Researcher: The target is the Acb2/Tad1 hairpin domain-containing protein: MAHVYEGKPDARQLDTPAPTSRFRPRYRALTDEEKALHDTLKGKAEELEKLFEQVKDGRYKSLAFTSLEQSIMWIVKELTS

The starting antibody Fv is: VH: EVQLQQSGAELVKPGASVKLSCTASGFTVRNYPMHWVKQRPEQGLEWIGRIDAKSGEIKYDPKFQGKATITADTSSNSAYLQLSSLTSEDTAVYYCSRELLPNLLLYWGQGTLVTVSA VL: DIQMTQSPSSLSASLGGKVTITCKASQDIHNDLAWYQHKPGKGPRLLIHYTDKLYPGIPSRFSGSGSGRDYSFSISNLEPEDIATYYCLQYKYGSTFGGGTKLEIK

Backbone model:
Amino acid sequence: MAHVYEGKPDARQLDTPAPTSRFRPRYRALTDEEKALHDTLKGKAEELEKLFEQVKDGRYKSLAFTSLEQSIMWIVKELTS
Amino acid sequence: EVQLQQSGAELVKPGASVKLSCTASGFTVRNYPMHWVKQRPEQGLEWIGRIDAKSGEIKYDPKFQGKATITADTSSNSAYLQLSSLTSEDTAVYYCSRELLPNLLLYWGQGTLVTVSA
Amino acid sequence: DIQMTQSPSSLSASLGGKVTITCKASQDIHNDLAWYQHKPGKGPRLLIHYTDKLYPGIPSRFSGSGSGRDYSFSISNLEPEDIATYYCLQYKYGSTFGGGTKLEIK
């Protein structure tokens, strides 16, 4: 939602050469270094999730998993922008 | 394109010192710690040390403490390895390398052969 | 200080075959383990990082596995270009190479 598409784009494609908003995001290919960092981020997140599983079940544990997923989502979005 | 260009081969006498250079293009040495690695024939790769020019931190493997001195010059975009009190054990190819991630080496120079001979 | 024990120091195998090389760390390195190929006259080439992640452009016949202190590297479907020396590198606590494995192909 938010701002994934500004700067280069925006979100509803109803668009032509004139003054209308454009939602035509250009998907950027990752560099080799960015791909390696992305792989490492996912691996480290998986390690952290394994540690979370060692904690007893409960509401806070569920929140911890959700927070980790959100954190990875944002850092990956920044990496790929 | 990232490249690391190392200085040419050296033929030196025991007891002398030598200073090897590594000039980077495609990135700045201020932003990426630079590493030095020794490779002797049949002996494999040995990590010598690293320099983080931004923080000024320099770290050496204990085996090279007192033997090696690593420096960097951000104005010339270069890193250097000085080897002192040379002996035959210092005969080797020396590589500079740039990190991908902390301590994980990705880009390498072509290597500089140092030969210590009486 | 971390010691890395790499085995074997050398091996010979047939074209099209498979080889496996191991590295053991003196303590847990949390999957921060890379594998390099080194040929004379060139700088080492990164093949695998973070235990089992192929660096982009590396053929999938190279693979890695392991955890904790114990790690393995395999090459399947051996080709003549695989003649080289292979090294593990731990990068959790500084940088430490294994002793290397010379691979010959017959």

Modeller: Every structure and binding outcome here is computed, not measured.

Researcher: Numbering each chain sequentially, take methionine in place of heavy-chain (HC) Leu100 and glutamate in place of light-chain (LC) Tyr50. The leucine touches target Glu33 and Ala36; the tyrosine lies against target Gly43 and Lys44, hydrogen-bonding to Gly43's backbone and Glu47.

Modeller: Computed binding holds level, so the starting antibody remains the working design. Methionine keeps leucine's contacts. Glutamate pairs with target Lys44, but repulsion from Glu47 and lost packing may offset that.

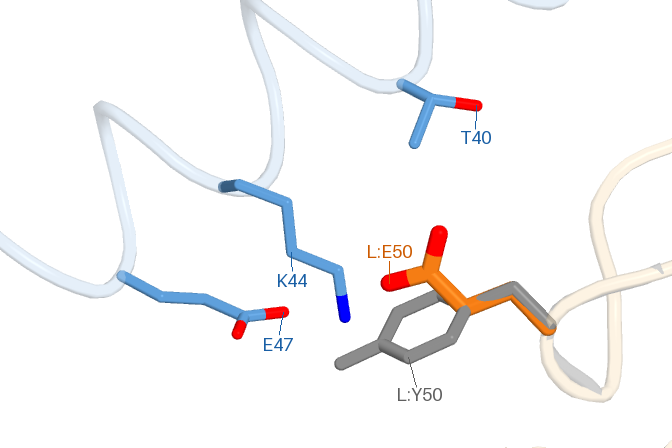
Glutamate (orange) in place of LC Tyr50 (gray, overlaid on the new pose), near target Thr40, Lys44 and Glu47 (blue). Dashes in these pictures mark polar contacts in a single prediction; the text follows the consensus of the predictions, so the two can differ.

Researcher: Serine in place of LC Asp52, which has no steady target contact?

Modeller: Predicted binding is about the same, and the swap is dropped. Serine makes no lasting contact either.

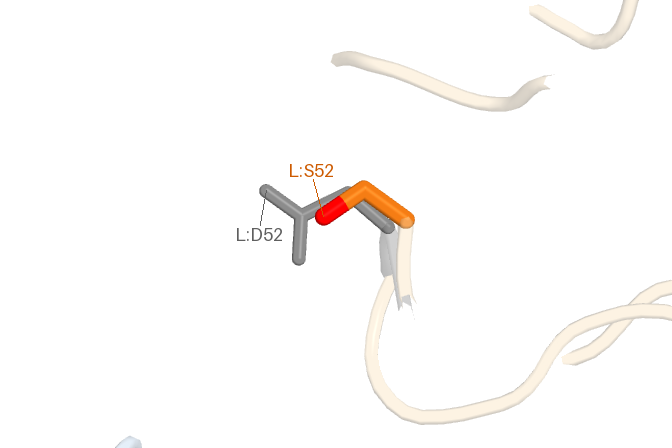
Serine in place of LC Asp52, with no target residue nearby.

Researcher: What about threonine in place of LC Asn31, glutamate in place of LC Asp32 and alanine in place of LC Tyr55? They respectively hydrogen-bond to target Glu47, pair with target Lys44, and touch target Asp32 and Ala36.

Modeller: Computed binding goes down, with no reliable pose. Three contact sites change together, so no single swap can be blamed.

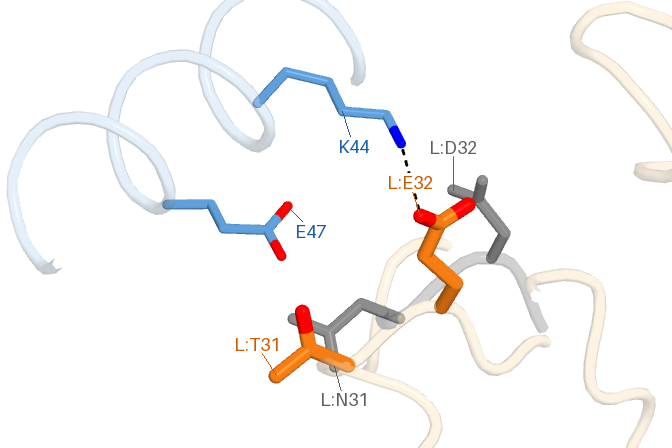
Threonine and glutamate in place of LC Asn31 and Asp32, near target Lys44 and Glu47.

Researcher: Phenylalanine in place of HC Leu101, which rests on target Thr40?

Modeller: That is predicted to strengthen binding, and it becomes the working design. The ring reaches target Ala36, Leu37 and Thr40, probably covering more helix surface. LC His49 also gains a hydrogen bond to Thr40, though HC Leu100 loses Ala36.

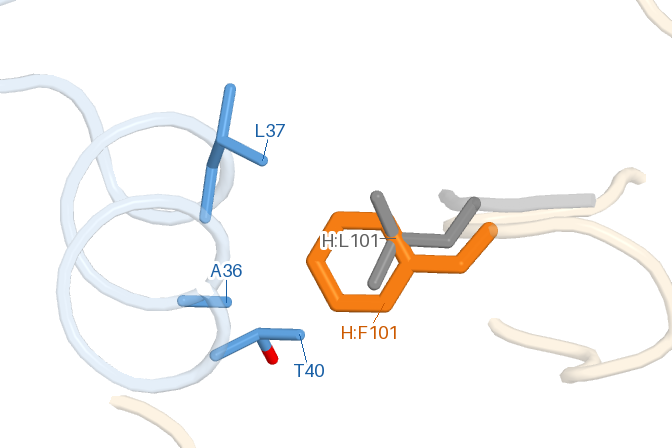
Phenylalanine in place of HC Leu101, beside target Ala36, Leu37 and Thr40.

Researcher: Consider lysine in place of HC Arg98, glutamine in place of LC Asp32 and tyrosine in place of LC Pro56. The first two form salt bridges with target Glu33 and Lys44 respectively; the proline touches target Asp32 and Lys35.

Modeller: Computed binding goes down sharply, and the pose is uncertain. Neutralizing the partner of target Lys44 may contribute, but that isn't isolated.

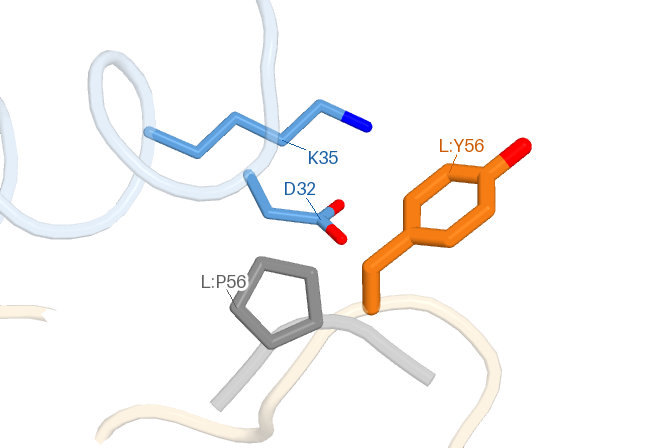
Tyrosine in place of LC Pro56, near target Asp32 and Lys35.

Researcher: Tryptophan in place of LC Tyr55, which sits against target Asp32 and Ala36?

Modeller: It is predicted to weaken binding. No dependable pose emerges to explain why.

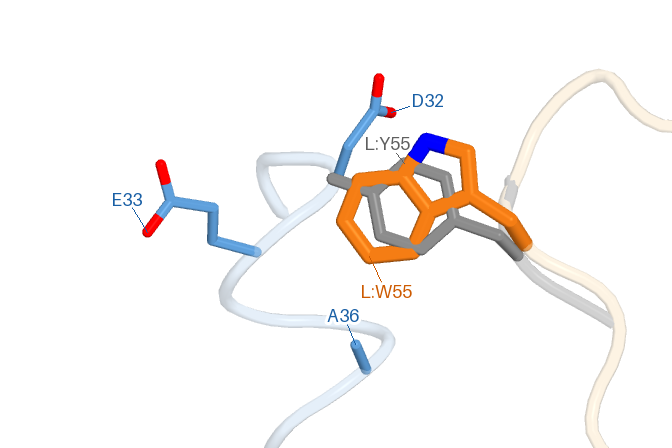
Tryptophan in place of LC Tyr55, near target Asp32, Glu33 and Ala36.

Researcher: And tryptophan in place of HC Tyr107, which touches and hydrogen-bonds to target Glu33?

Modeller: Computed binding goes down, leaving the pose unsettled. Tryptophan lacks the hydroxyl that probably suits that carboxylate.

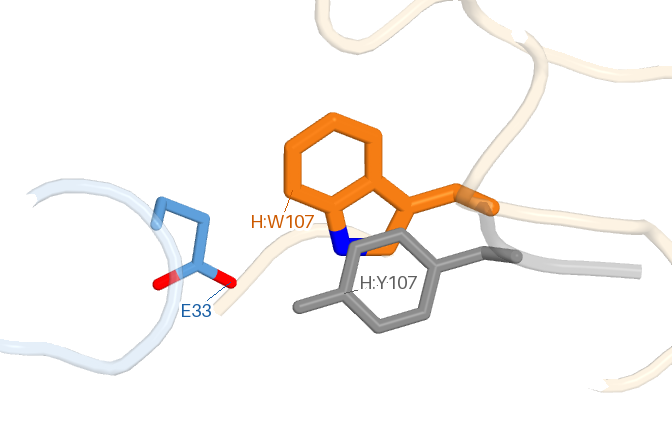
Tryptophan in place of HC Tyr107, near target Glu33.

Researcher: How about tyrosine in place of HC Phe101, which covers target Ala36, Leu37 and Thr40, with histidine in place of LC Pro56, beside target Asp32 and Lys35?

Modeller: The pair is predicted to weaken binding greatly, without a trustworthy pose. Both designs replacing LC Pro56 fare badly, though neither changes it alone.

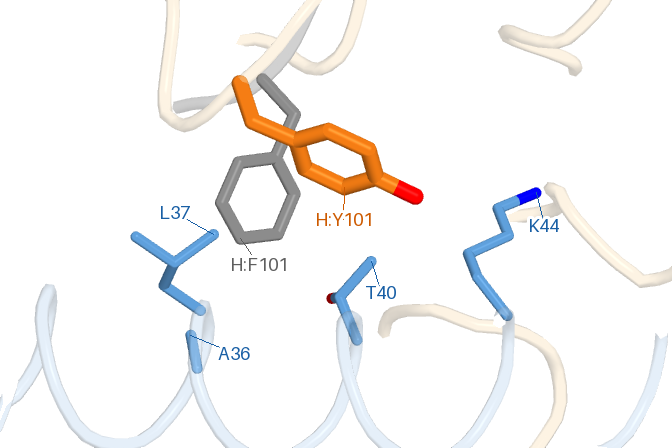
Tyrosine in place of HC Phe101, near target Ala36, Leu37, Thr40 and Lys44.

Researcher: Tyrosine in place of HC Leu100, currently touching target Glu33?

Modeller: Computed binding goes far down. The pose is unreliable, but a rigid ring may crowd a site that accepts leucine or flexible methionine.

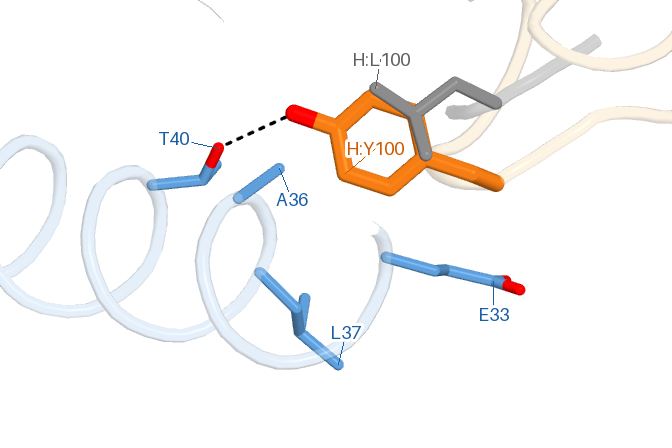
Tyrosine in place of HC Leu100, near target Glu33, Ala36, Leu37 and Thr40.

Researcher: Take threonine in place of that same HC Leu100, plus phenylalanine in place of LC Tyr50, which meets target Gly43, Lys44 and Glu47.

Modeller: Computed binding goes up, and both enter the working design. Threonine hydrogen-bonds to target Glu33, a plausible gain beside a carboxylate. Phenylalanine gives up tyrosine's hydrogen bonds but lies against all three neighbours. Either swap could be responsible.

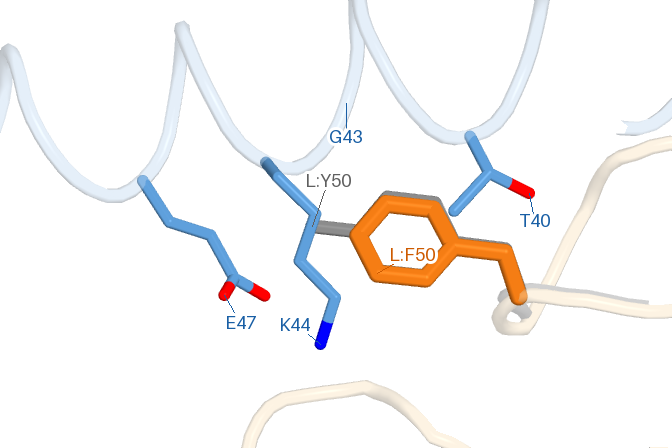
Phenylalanine in place of LC Tyr50, beside target Thr40, Gly43, Lys44 and Glu47.

Researcher: Valine in place of that LC Phe50, and phenylalanine in place of LC Leu54, which only grazes target Asp39?

Modeller: They are predicted to weaken binding severely, with no credible pose. Valine may be too short to cover the flat spot at target Gly43, though the other swap could matter too.

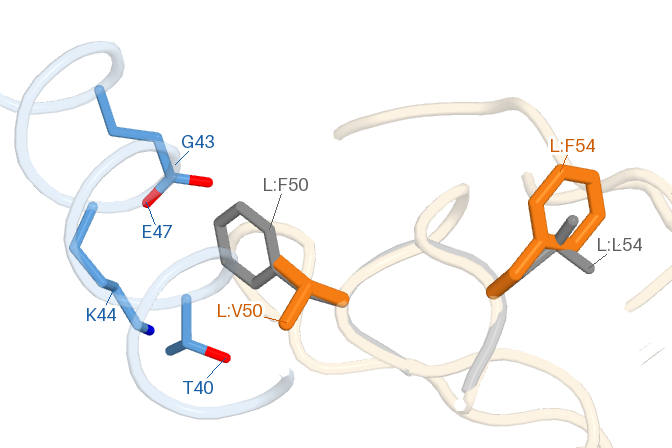
Valine and phenylalanine in place of LC Phe50 and Leu54, overlaid on the earlier pose near target Thr40, Gly43, Lys44 and Glu47.

Researcher: Isoleucine in place of HC Arg98, the salt-bridge partner of target Glu33?

Modeller: Computed binding goes down steeply, and no convincing pose remains. Isoleucine cannot balance the glutamate's charge, which suggests the salt bridge is an anchor.

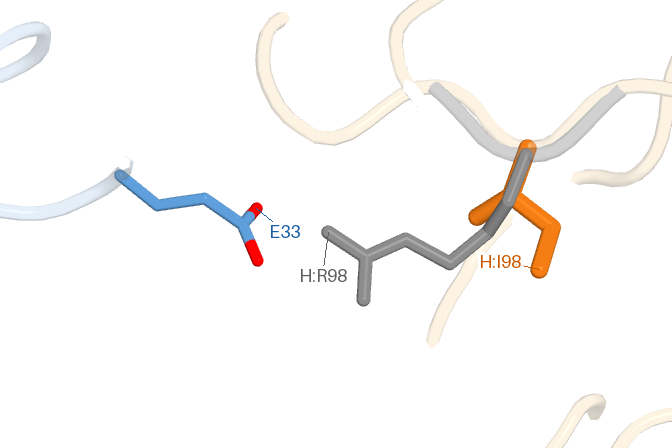
Isoleucine in place of HC Arg98, overlaid on the earlier pose near target Glu33.

Researcher: What of phenylalanine in place of HC Thr100, glycine in place of HC Asn103 and tryptophan in place of LC Tyr55? The threonine hydrogen-bonds to target Glu33, the asparagine has no steady contact, and the tyrosine touches target Asp32 and Ala36.

Modeller: This is predicted to weaken binding markedly, and the pose is doubtful. That fits a ring crowding HC position 100, without proving it.

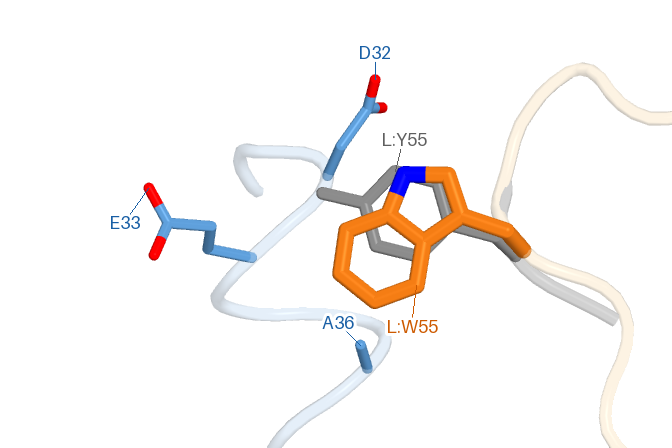
Tryptophan in place of LC Tyr55, near target Asp32, Glu33 and Ala36.

Researcher: Now glutamine in place of HC Phe101, tryptophan in place of LC Tyr55 and serine in place of LC Tyr93. The phenylalanine touches target Ala36 and Leu37, Tyr55 touches target Asp32 and Ala36, and Tyr93 has no steady contact.

Modeller: Together they are predicted to strengthen binding, and all join the working design. Glutamine hydrogen-bonds to target Thr40 and Ala36's backbone while still touching Leu37, apparently suiting this partly polar patch. Tryptophan adds contact with target Glu33; serine stays clear. Since tryptophan alone lowered computed binding, its effect probably depends on the surrounding residues.

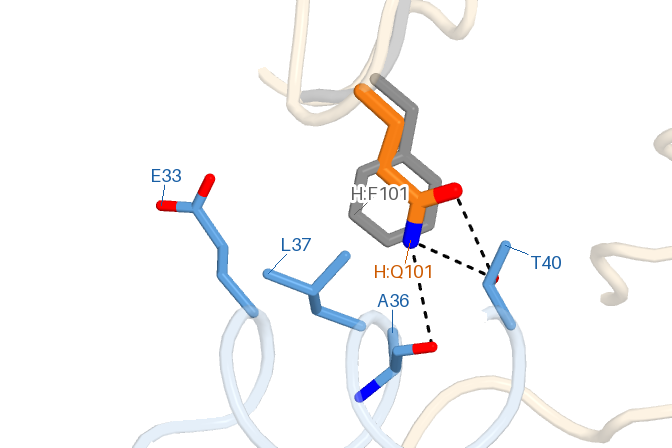
Glutamine in place of HC Phe101, near target Glu33, Ala36, Leu37 and Thr40.

Researcher: Leucine in place of HC Tyr107, aspartate in place of LC Asn31 and methionine in place of LC Phe50? The first two hydrogen-bond to target Glu33 and Glu47 respectively; the phenylalanine covers target Gly43 and Lys44.

Modeller: Computed binding goes down. Both hydrogen bonds vanish, and methionine merely brushes target Thr40 and Lys44. Aspartate probably repels target Glu47, and a new hydrogen bond there from LC His30 apparently cannot compensate.

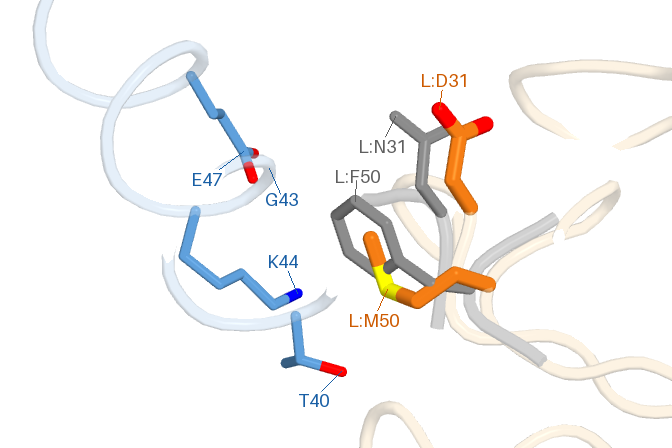
Aspartate and methionine in place of LC Asn31 and Phe50, near target Thr40, Gly43, Lys44 and Glu47.

Researcher: Proline in place of HC Leu105, which has no steady contact, and glycine in place of LC His30, which skims target Lys44 and Glu47?

Modeller: Computed binding goes up, making this the working design. Neither new residue holds a target contact, but LC Phe50 gains target Thr40, and LC Lys92 no longer sits near the like-charged target Lys44. Altered loop shape may be the cause.

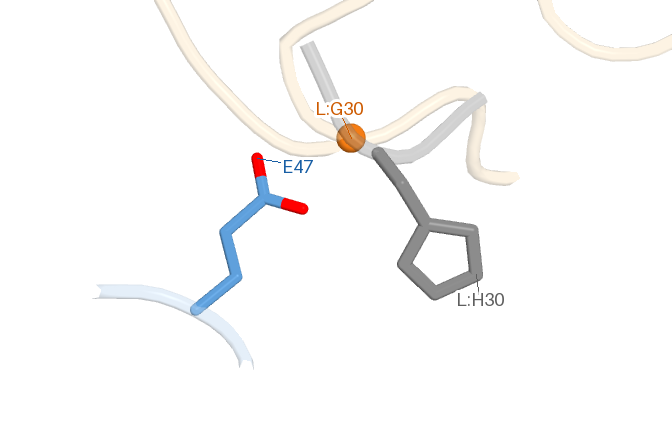
Glycine in place of LC His30, near target Glu47.

Researcher: Lysine in place of HC Arg98, paired with target Glu33, and tyrosine in place of LC Phe50, lying on target Thr40, Gly43 and Lys44?

Modeller: These are predicted to weaken binding. Yet lysine keeps the salt bridge, and tyrosine adds hydrogen bonds to target Glu47 and the backbone of Gly43 and Lys44. The contacts don't explain the drop.

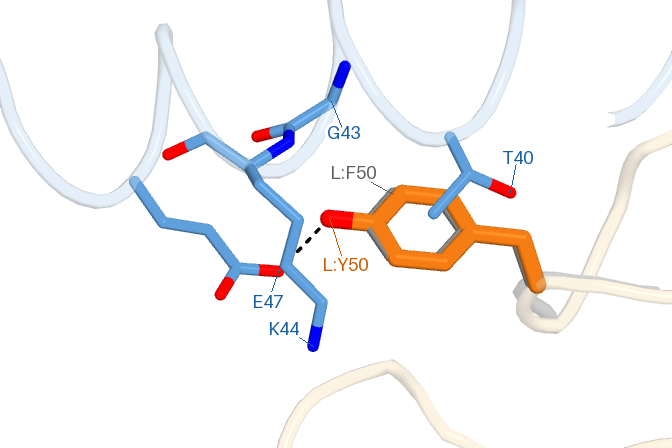
Tyrosine in place of LC Phe50, beside target Thr40, Gly43, Lys44 and Glu47.

Researcher: Serine in place of HC Thr100 and arginine in place of HC Tyr107, both now hydrogen-bonded to target Glu33, plus histidine in place of LC Phe50, on target Thr40, Gly43 and Lys44?

Modeller: Computed binding goes down heavily. Serine hardly reaches target Glu33, and arginine makes no steady contact despite its complementary charge. Histidine hydrogen-bonds to target Glu47 but loses Thr40. The loosened hold on Glu33 is a likely cause.

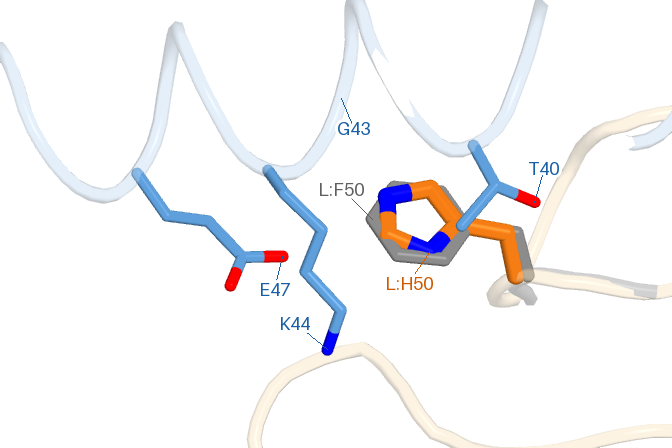
Histidine in place of LC Phe50, near target Thr40, Gly43, Lys44 and Glu47.

Researcher: Which design comes out best overall?

Modeller: The one carrying HC Thr100, Gln101 and Pro105 with LC Gly30, Phe50, Trp55 and Ser93. It is predicted to bind far more strongly than the start, with moderate confidence in its interface: VH: EVQLQQSGAELVKPGASVKLSCTASGFTVRNYPMHWVKQRPEQGLEWIGRIDAKSGEIKYDPKFQGKATITADTSSNSAYLQLSSLTSEDTAVYYCSRETQPNLPLYWGQGTLVTVSA VL: DIQMTQSPSSLSASLGGKVTITCKASQDIGNDLAWYQHKPGKGPRLLIHFTDKLWPGIPSRFSGSGSGRDYSFSISNLEPEDIATYYCLQYKSGSTFGGGTKLEIK

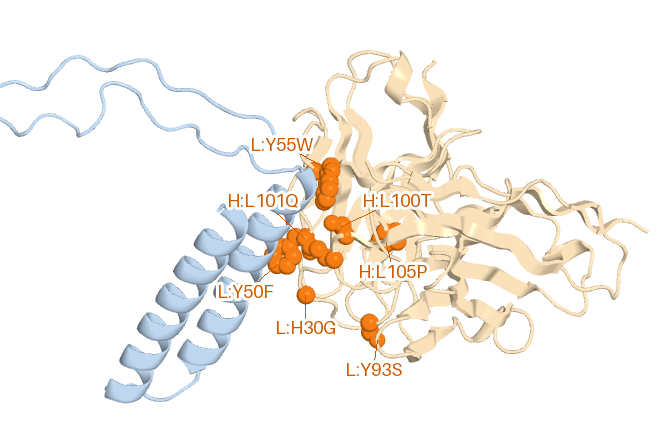
The final complex, with the target pale blue, the binder pale orange and changed side chains as orange spheres.

Researcher: What does this target want from a binder?

Modeller: The predictions favor surrounding target Glu33 with a positive charge from HC Arg98, hydroxyls from HC Thr100 and Tyr107, and packing from HC Leu106. Along the helix, they favor HC Gln101 hydrogen-bonding at target Ala36 and Thr40, and the LC Phe50 ring over target Gly43. LC Asp32 supplies a negative charge for target Lys44, and LC Asn31 a neutral donor for Glu47. LC Pro56 and, in this setting, Trp55 cover target Asp32.

They disfavor losing the charge at HC 98, rings at HC 100, replacing HC Tyr107, and probably acids beside target Glu47. Extra hydrogen bonds do not guarantee better computed binding, and several of these preferences rest on swaps made together.